User: The target is the Protein AF-9 homolog from Leotiomycetes: MALPGHQKRVKGVQIYRPFVYGTTSKAFSAENPKPAGTPAEHTHSWTVFVNGVDDADITYWCKKVQFKLHDSIPNHLRVIEDVPPGGAFETHATGWGEIDISIKIYYVPESNEKPQSLYHHLVLHPYGESEEEREKCVSSRRLGHGFMKSNFSTSRTRISTIS

The starting minibinder, 67 residues long, is: QTLNVFYNLAGFTIHLEILLSDSERAFVRPTIESARIEGDYIIIIFRLGSRREPDKIRRFRAIVRLQ

Predicted starting complex, target first:
């Protein structure tokens, strides 16, 4: 396996590190009761995570992840480290608002790479233009980083730059 | 550089972002091929299609732990 990280940009050589990040949330209900001590105004539980795709074990190249949550959340700066091989970097909270979460990915020291900063918007309410769409699988594009993408690639040959 | 996927399953609202390499940027129209819950996990297979070359498809499998 090619070593992740500790790579200067070299003409014609790039390292591919596929991963997914995001949130899952669920409203409190009889089936998902509010934990003891949860503020009365909180309406949802949620989790933010960073994980691999296609069974990739990102602990080979990711040393830790910092999740910066809204300042109103207790212990809002969370550093997740020491994840078992194949596991996800994740943290859990409750709340009422759809906040923006700052995610900073720290690579293993031997990579000699600067951390990767990402932003993620927490979604608490079902997406969809109609009630029917909100109750089925919903997939849509969103311009979080811009969708002015142009190049095709195969899954066997990947080029990525993390900066 | 990310594709955003929104999905609702079993009362969960899910928002995933996938960081694509420069060579993968042509794949821009995600669809959910399948999603299921297995124990404490949701397993999502989504398919990315190319607008310019519709026969070219990239598939991803993501595993997300539900709390």
């Amino acid at each position: 396996m090619a070593l992740p990280g500790h790579q200067k940009r070299v003409k014609g050589v790039q390292i591919y590190r596929p991963f997914v990040y995001g949130t899952t949330s669920k409203a409190f209900s009889a089936e998902n009761p509010k934990p003891a001590g949860t503020p009365a105004e909180h309406t949802h539980s949620w989790t933010v995570f960073v994980n691999g795709v296609d069974d990739a074990d990102i602990t080979y190249w990711c040393k830790k992840v910092q999740f910066k949550l809204h300042d109103s959340i207790p212990n809002h700066l969370r550093v997740i480290e020491d994840v078992p091989p194949g596991g996800a970097f994740e943290t859990h909270a409750t709340g009422w608002g759809e906040i923006d979460i700052s995610i900073k990915i720290y690579y293993v020291p031997e990579s000699n790479e600067k951390p990767q900063s990402l932003y993620h918007h927490l979604v608490l309410h079902p997406y969809g233009e109609s009630e029917e769409e909100r109750e089925k699988c919903v997939s849509s594009r969103r311009l979080g980083h811009g969708f002015m993408k142009s190049n095709f690639s195969t899954s066997r040959t990947r080029i990525s730059t993390i900066s | 550089q990310t594709l955003n996927v929104f999905y609702n399953l079993a009362g969960f609202t899910i928002h995933l972002e996938i960081l694509l390499s420069d060579s993968e940027r042509a794949f821009v129209r995600p669809t959910i091929e399948s999603a299921r819950i297995e124990g404490d996990y949701i397993i999502i297979i989504f398919r990315l299609g190319s607008r310019r070359e519709p026969d070219k498809i990239r598939r991803f499998r993501a595993i997300v732990r539900l709390q």

Where does it sit?

Reply: The binder's second strand pairs with the target strand running through Tyr21, Thr23 and Ser25. Its first strand lies by target Val123 to Tyr127, and its fifth by target Phe49 to Asp55. All structures and binding effects here are computed, with nothing measured in an experiment.

User: What happens with Thr2 to Leu and His15 to Ser in the binder?

Reply: Thr2 touches target Tyr21 and His145, while His15, on the pairing strand, rests against target His120, His121 and Val123. The mutant ranks lower. Leu2 gains a backbone bond to target Arg141, but Ser15 loses both histidines, probably because it is too short.

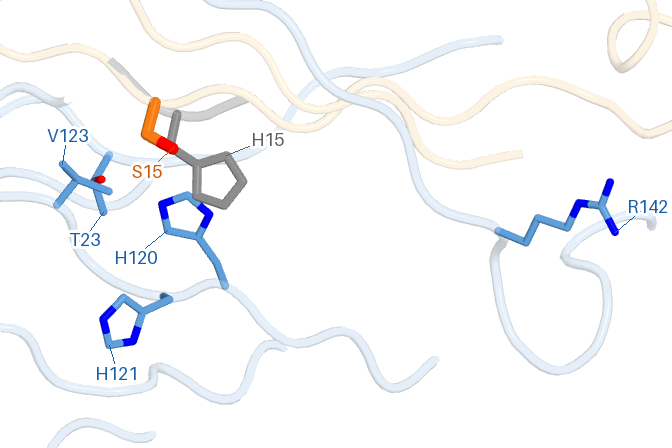
His15 to Ser near target His120, His121 and Val123, with the old side chain gray, the new one orange and target residues blue. In every panel, a dashed line is a polar contact in that particular model; some don't hold up in repeat predictions, and the text doesn't count them.

User: And Phe6 to Met with Ser21 to Ile?

Reply: First-strand Phe6 covers target Val123 and Tyr127, and loop residue Ser21 meets target Tyr16. Predicted affinity falls. Ile21 adds target Arg17, but Met6 loses target Tyr127 and hydrogen bonds to target Tyr16 disappear. Either loss could matter.

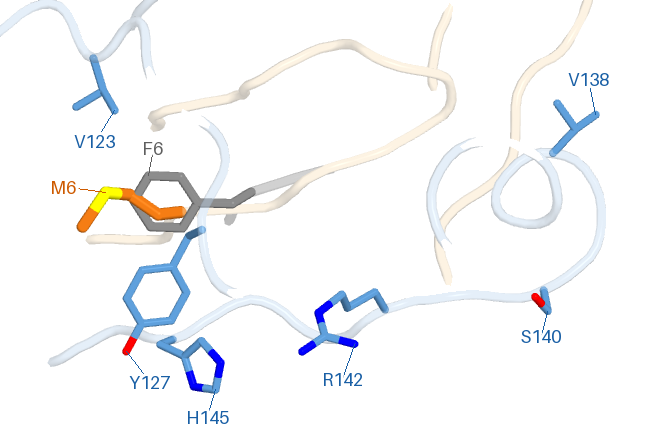
Phe6 to Met, with target Val123 and Tyr127.

User: What about Phe6 to Tyr and Glu53 to Thr?

Reply: Phe6 has those same partners, and Glu53 sits in a loop without steady contact. This pair is predicted to diminish binding. Tyr6 keeps both partners, so the cause is unclear, though binder Arg58 loses its hydrogen bond to target Tyr16.

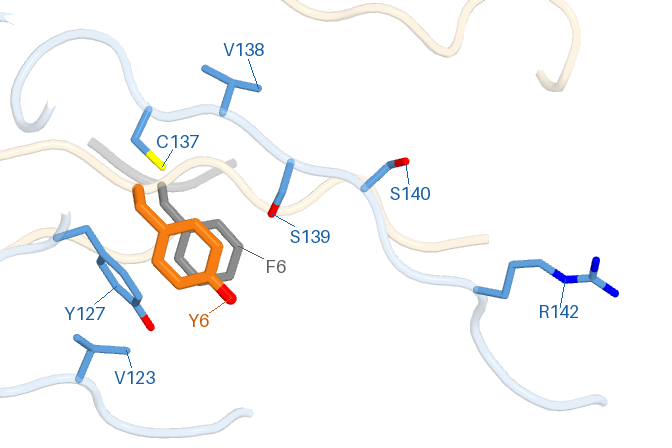
Phe6 to Tyr, with target Val123 and Tyr127.

User: Ile14 to Tyr and Glu24 to Arg?

Reply: Ile14 leans on target Thr24, and loop residue Glu24 hydrogen-bonds to target Tyr16. The mutant is expected to be a far weaker binder. No reliable pose emerges, so added bulk and reversed charge are only possible explanations.

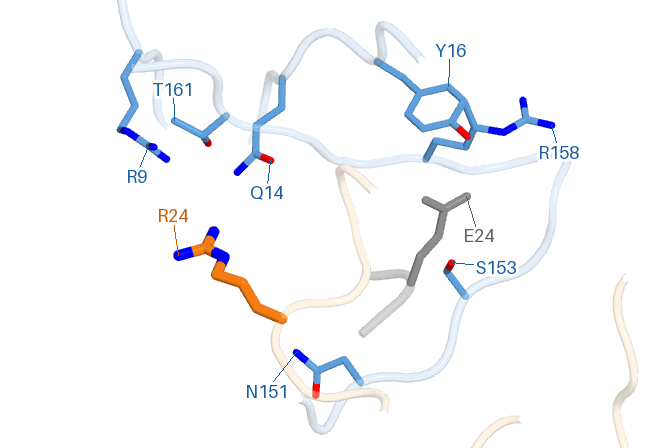
Glu24 to Arg, with target Arg9, Tyr16 and Arg158.

User: How do Thr13 to Val and Leu19 to Val fare?

Reply: Both lie on the pairing strand, Thr13 against target Val123 and Leu124, and Leu19 against target Phe19. Predicted affinity rises sharply, and this becomes the parent sequence. Val13 also reaches target His125 and Pro126, while Val19 bonds to the backbone of target Phe19 and touches target Tyr21. Valine suits strands and nonpolar patches, which may explain the gain, but neither swap is isolated.

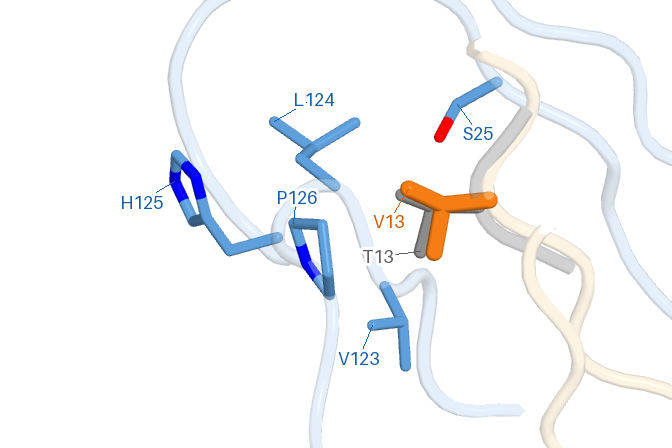
Thr13 to Val, with target Ser25 and Val123 to Pro126.

User: From there, Phe6 to Asn and Arg29 to Ser?

Reply: Phe6 now touches target Val123, Tyr127 and Cys137, while Arg29 has no regular partner. Predicted affinity is about unchanged, so the parent sequence stays. Asn6 keeps only target Tyr127, suggesting that the ring is dispensable in this setting.

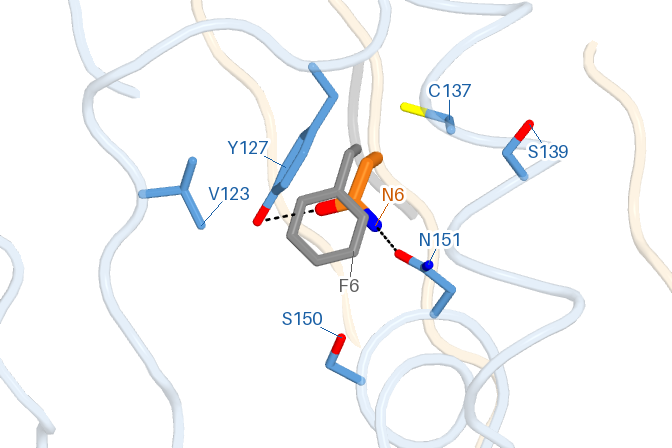
Phe6 to Asn, with target Val123, Tyr127 and Cys137.

User: Asn8 to Ser, Leu9 to Met, Glu17 to Phe and Glu33 to Lys?

Reply: Asn8 bonds to the backbone of target Arg134. Glu17 hydrogen-bonds to target Tyr21 and His120 and forms a salt bridge with target Arg141. The other two lack steady contacts. The mutant ranks far lower and cannot be placed with confidence, perhaps because those polar links are disrupted.

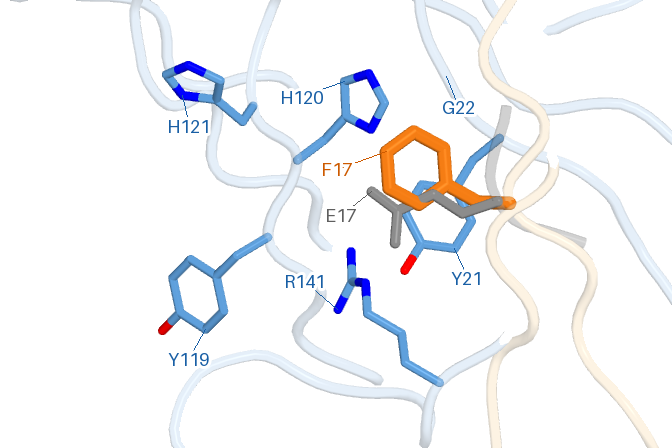
Glu17 to Phe, with target Tyr21, His120 and Arg141.

User: What do Leu16 to Pro and Glu33 to Ser do?

Reply: Leu16, midway along the pairing strand, nestles against target Val20 and Phe49, while Glu33 is off the interface. The swaps are expected to reduce affinity greatly, leaving no dependable pose. Proline lacks a backbone NH and probably distorts the strand.

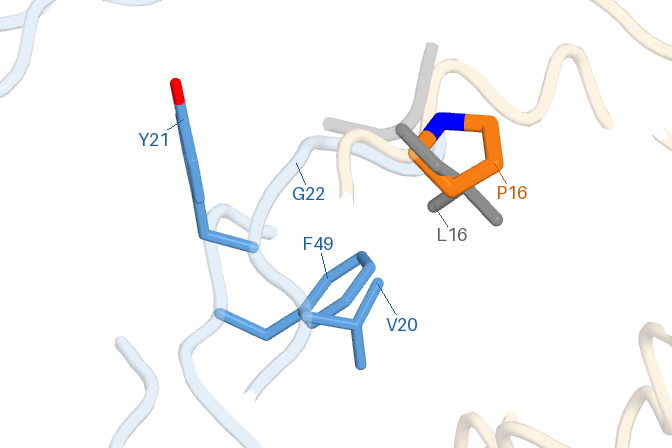
Leu16 to Pro, with target Val20 and Phe49.

User: Leu9 to Ile, Phe12 to Ile, Leu16 to Glu and Phe60 to Tyr?

Reply: Leu9 has no lasting contact, Phe12 meets target Lys26, Leu16 covers the same nonpolar patch, and Phe60 touches target Val53. Predicted affinity falls steeply, and the pose is uncertain. Burying a charge at binder position 16 is one plausible cause.

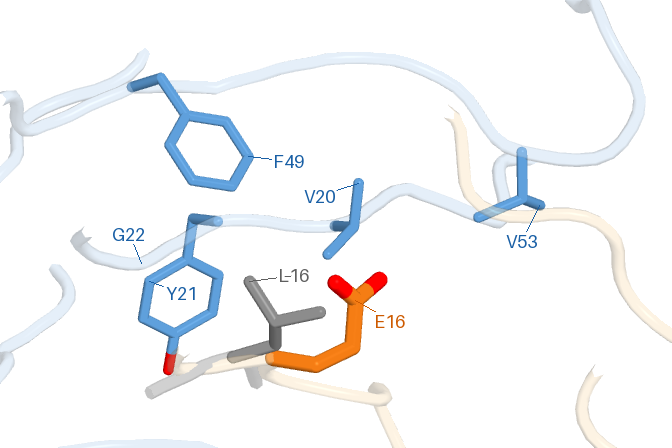
Leu16 to Glu, with target Val20, Phe49 and Val53.

User: And Leu16 to Lys, Arg25 to Tyr, Phe60 to Tyr and Arg61 to His?

Reply: Leu16 and Phe60 sit as before, Arg25 has no steady partner, and Arg61 forms a salt bridge with target Asp55. This mutant ranks far lower, without a convincing pose. The patch may reject either charge, though the accompanying swaps could also contribute.

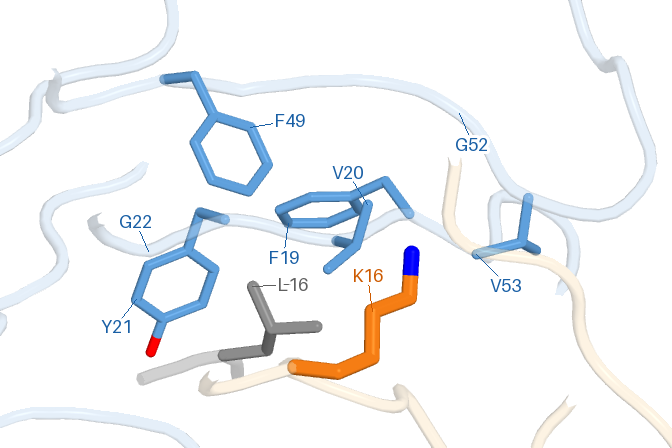
Leu16 to Lys, with target Val20, Phe49 and Val53.

User: Val5 to Thr, His15 to Tyr, Thr31 to Asp and Arg51 to Val?

Reply: Val5 touches target Val138, and the His15 side chain bonds to the backbone of target His121. The others make no consistent contact. The set is predicted to diminish binding greatly. Thr5 only grazes target Ser139, and Tyr15 retains the packing but loses that bond, hinting that a ring alone is insufficient.

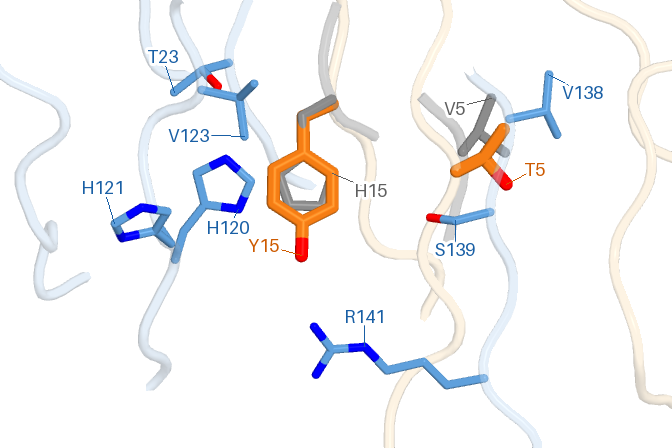
His15 to Tyr and Val5 to Thr, with target His120, His121 and Val138.

User: Gln1 to Asn, Phe12 to Pro, Glu17 to Asp and Pro30 to Ala?

Reply: Gln1, Phe12 and Pro30 touch target Phe152, Lys26 and Val138 respectively, and Glu17 links target Tyr21, His120 and Arg141. A much weaker binder is expected, with no trustworthy placement. Proline may disturb the pairing strand, and aspartate may fall short of glutamate's partners.

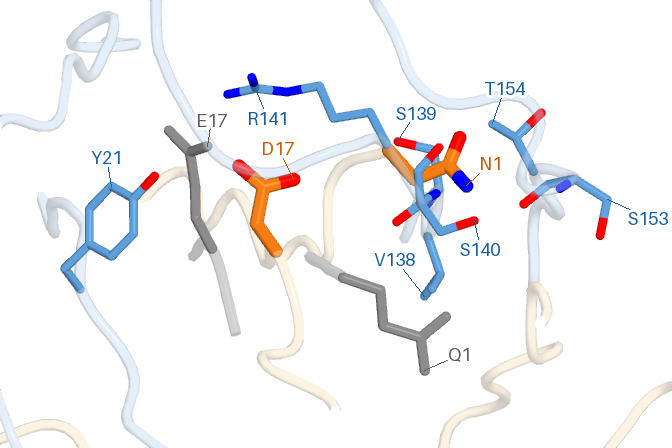
Glu17 to Asp and Gln1 to Asn, with target Tyr21 and Arg141.

User: How about Leu3 to Phe, Ile18 to Leu, Val28 to Ser and Val64 to Leu?

Reply: Leu3 and Val28 just brush the target around Ser140, Ile18 meets target Val20, and fifth-strand Val64 meets target Phe49. Together the swaps are predicted to boost binding, and all enter the parent sequence. Phe3 stays marginal, Leu18 keeps its partner and Ser28 has none. Leu64 adds target Asn51, and binder His15 gains a hydrogen bond to target His120. Fuller packing may help, but no single swap can be credited.

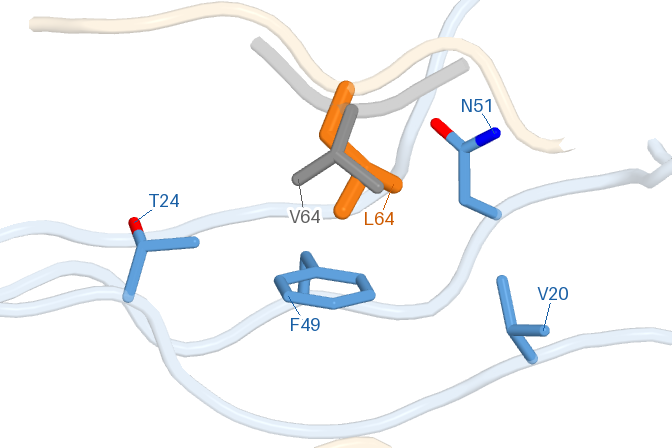
Val64 to Leu, with target Phe49 and Asn51.

User: Tyr7 to Phe, Asn8 to Phe, Phe46 to His and Arg59 to Ile?

Reply: Tyr7 touches target Glu135, and Asn8 meets target Pro126 and bonds to target Arg134. Phe46 and Arg59 skim target Val20 and Asp54. Predicted affinity falls sharply. Phe7 and His46 lose contact, Ile59 stays peripheral, and Phe8 keeps only target Pro126. Losing asparagine's hydrogen bond may contribute.

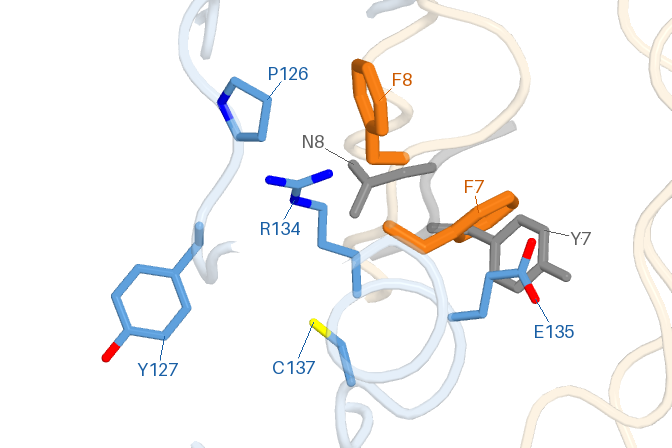
Asn8 to Phe and Tyr7 to Phe, with target Pro126, Arg134 and Glu135.

User: Phe6 to Leu with Arg59 to Pro?

Reply: Phe6 here lies on target Val123 and Cys137, and Arg59 grazes target Asp54. The mutant ranks lower. Leu6 touches target Val123, Pro126 and Tyr127, but binder Val13 loses target Leu124 and His125. That shift, or proline in the fifth strand, could be responsible.

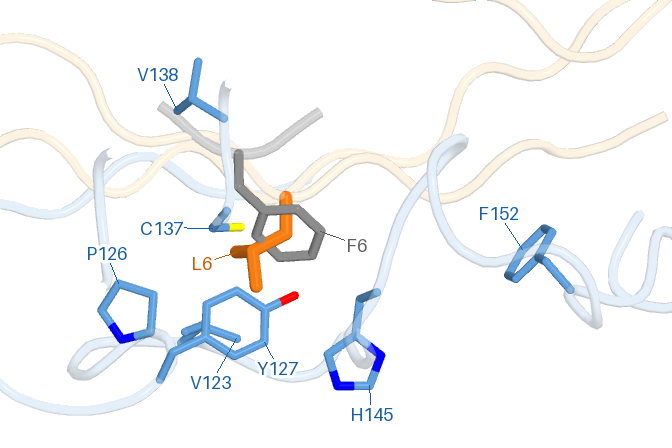
Phe6 to Leu, with target Val123, Pro126 and Tyr127.

User: What of Glu17 to Gln and Ala26 to Glu?

Reply: Glu17 pairs with target Tyr21 and hydrogen-bonds to target His120, while Ala26 is in a loop off the interface. These swaps are expected to enhance affinity, and both join the parent sequence. Gln17 keeps those bonds, Glu26 finds no steady partner, and binder Asn8 gains a bond to the backbone of target Tyr127. Charge at position 17 seems unnecessary, though the contacts do not clearly explain the gain.

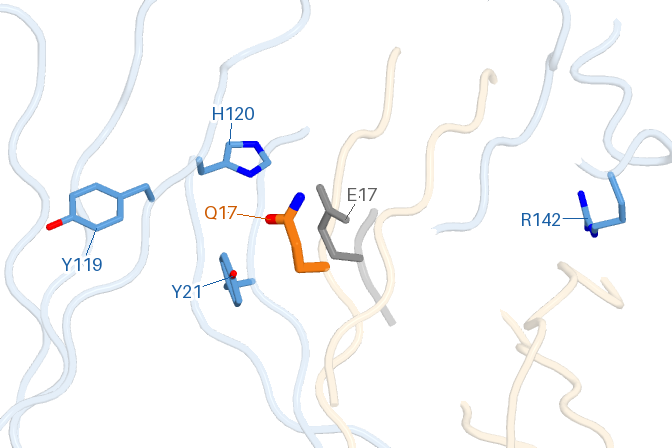
Glu17 to Gln, with target Tyr21 and His120.

User: Thr2 to Ile and Ser21 to Gln?

Reply: Thr2 now pairs with the backbone of target Ile162, and Ser21 rests on target Tyr16 and Arg17. The mutant ranks far lower. Neither new residue holds a contact and the pose moves, possibly because larger side chains fit poorly here.

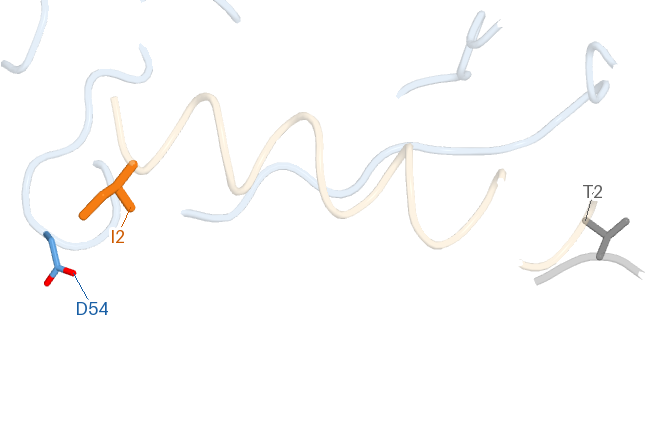
Thr2 to Ile, with target Asp54.

User: Which design ranks highest overall?

Reply: The one carrying Phe3, Val13, Gln17, Leu18, Val19, Glu26, Ser28 and Leu64, predicted to bind far better than the start: QTFNVFYNLAGFVIHLQLVLSDSEREFSRPTIESARIEGDYIIIIFRLGSRREPDKIRRFRAILRLQ

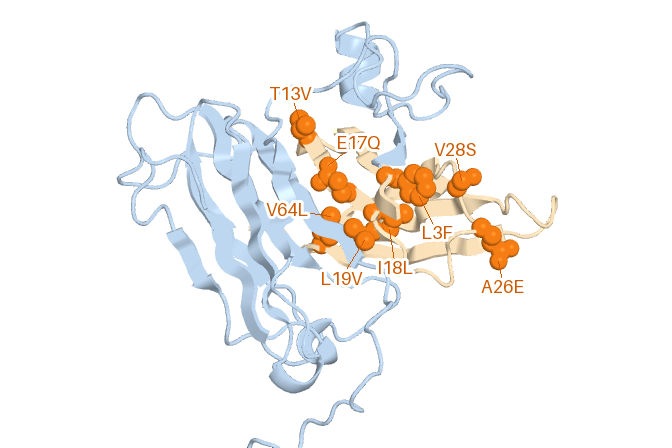
The whole final complex, with the target pale blue, the binder pale orange and side chains changed from the start as orange spheres.

User: What does this target want from a binder?

Reply: The predictions favor a binder strand paired along target Phe19 to Ser25. It carries valines at 13 and 19, leucine at 16 against target Val20 and Phe49, and hydrogen-bonding His15 and Gln17 beside target His121 and His120. On one flank, binder Asn8 bonds to the target backbone. On the other, nonpolar Phe60 and Leu64 cover target Val53 and Phe49, while binder Arg61 and Arg65 meet target Asp55 and Glu90.

The predictions disfavor proline in the pairing strand, charge at binder position 16, loss of side-chain hydrogen bonding at 8, 15 or 17, and larger residues at 2 and 21. Every mutant combines swaps, so these preferences for single positions remain inferences.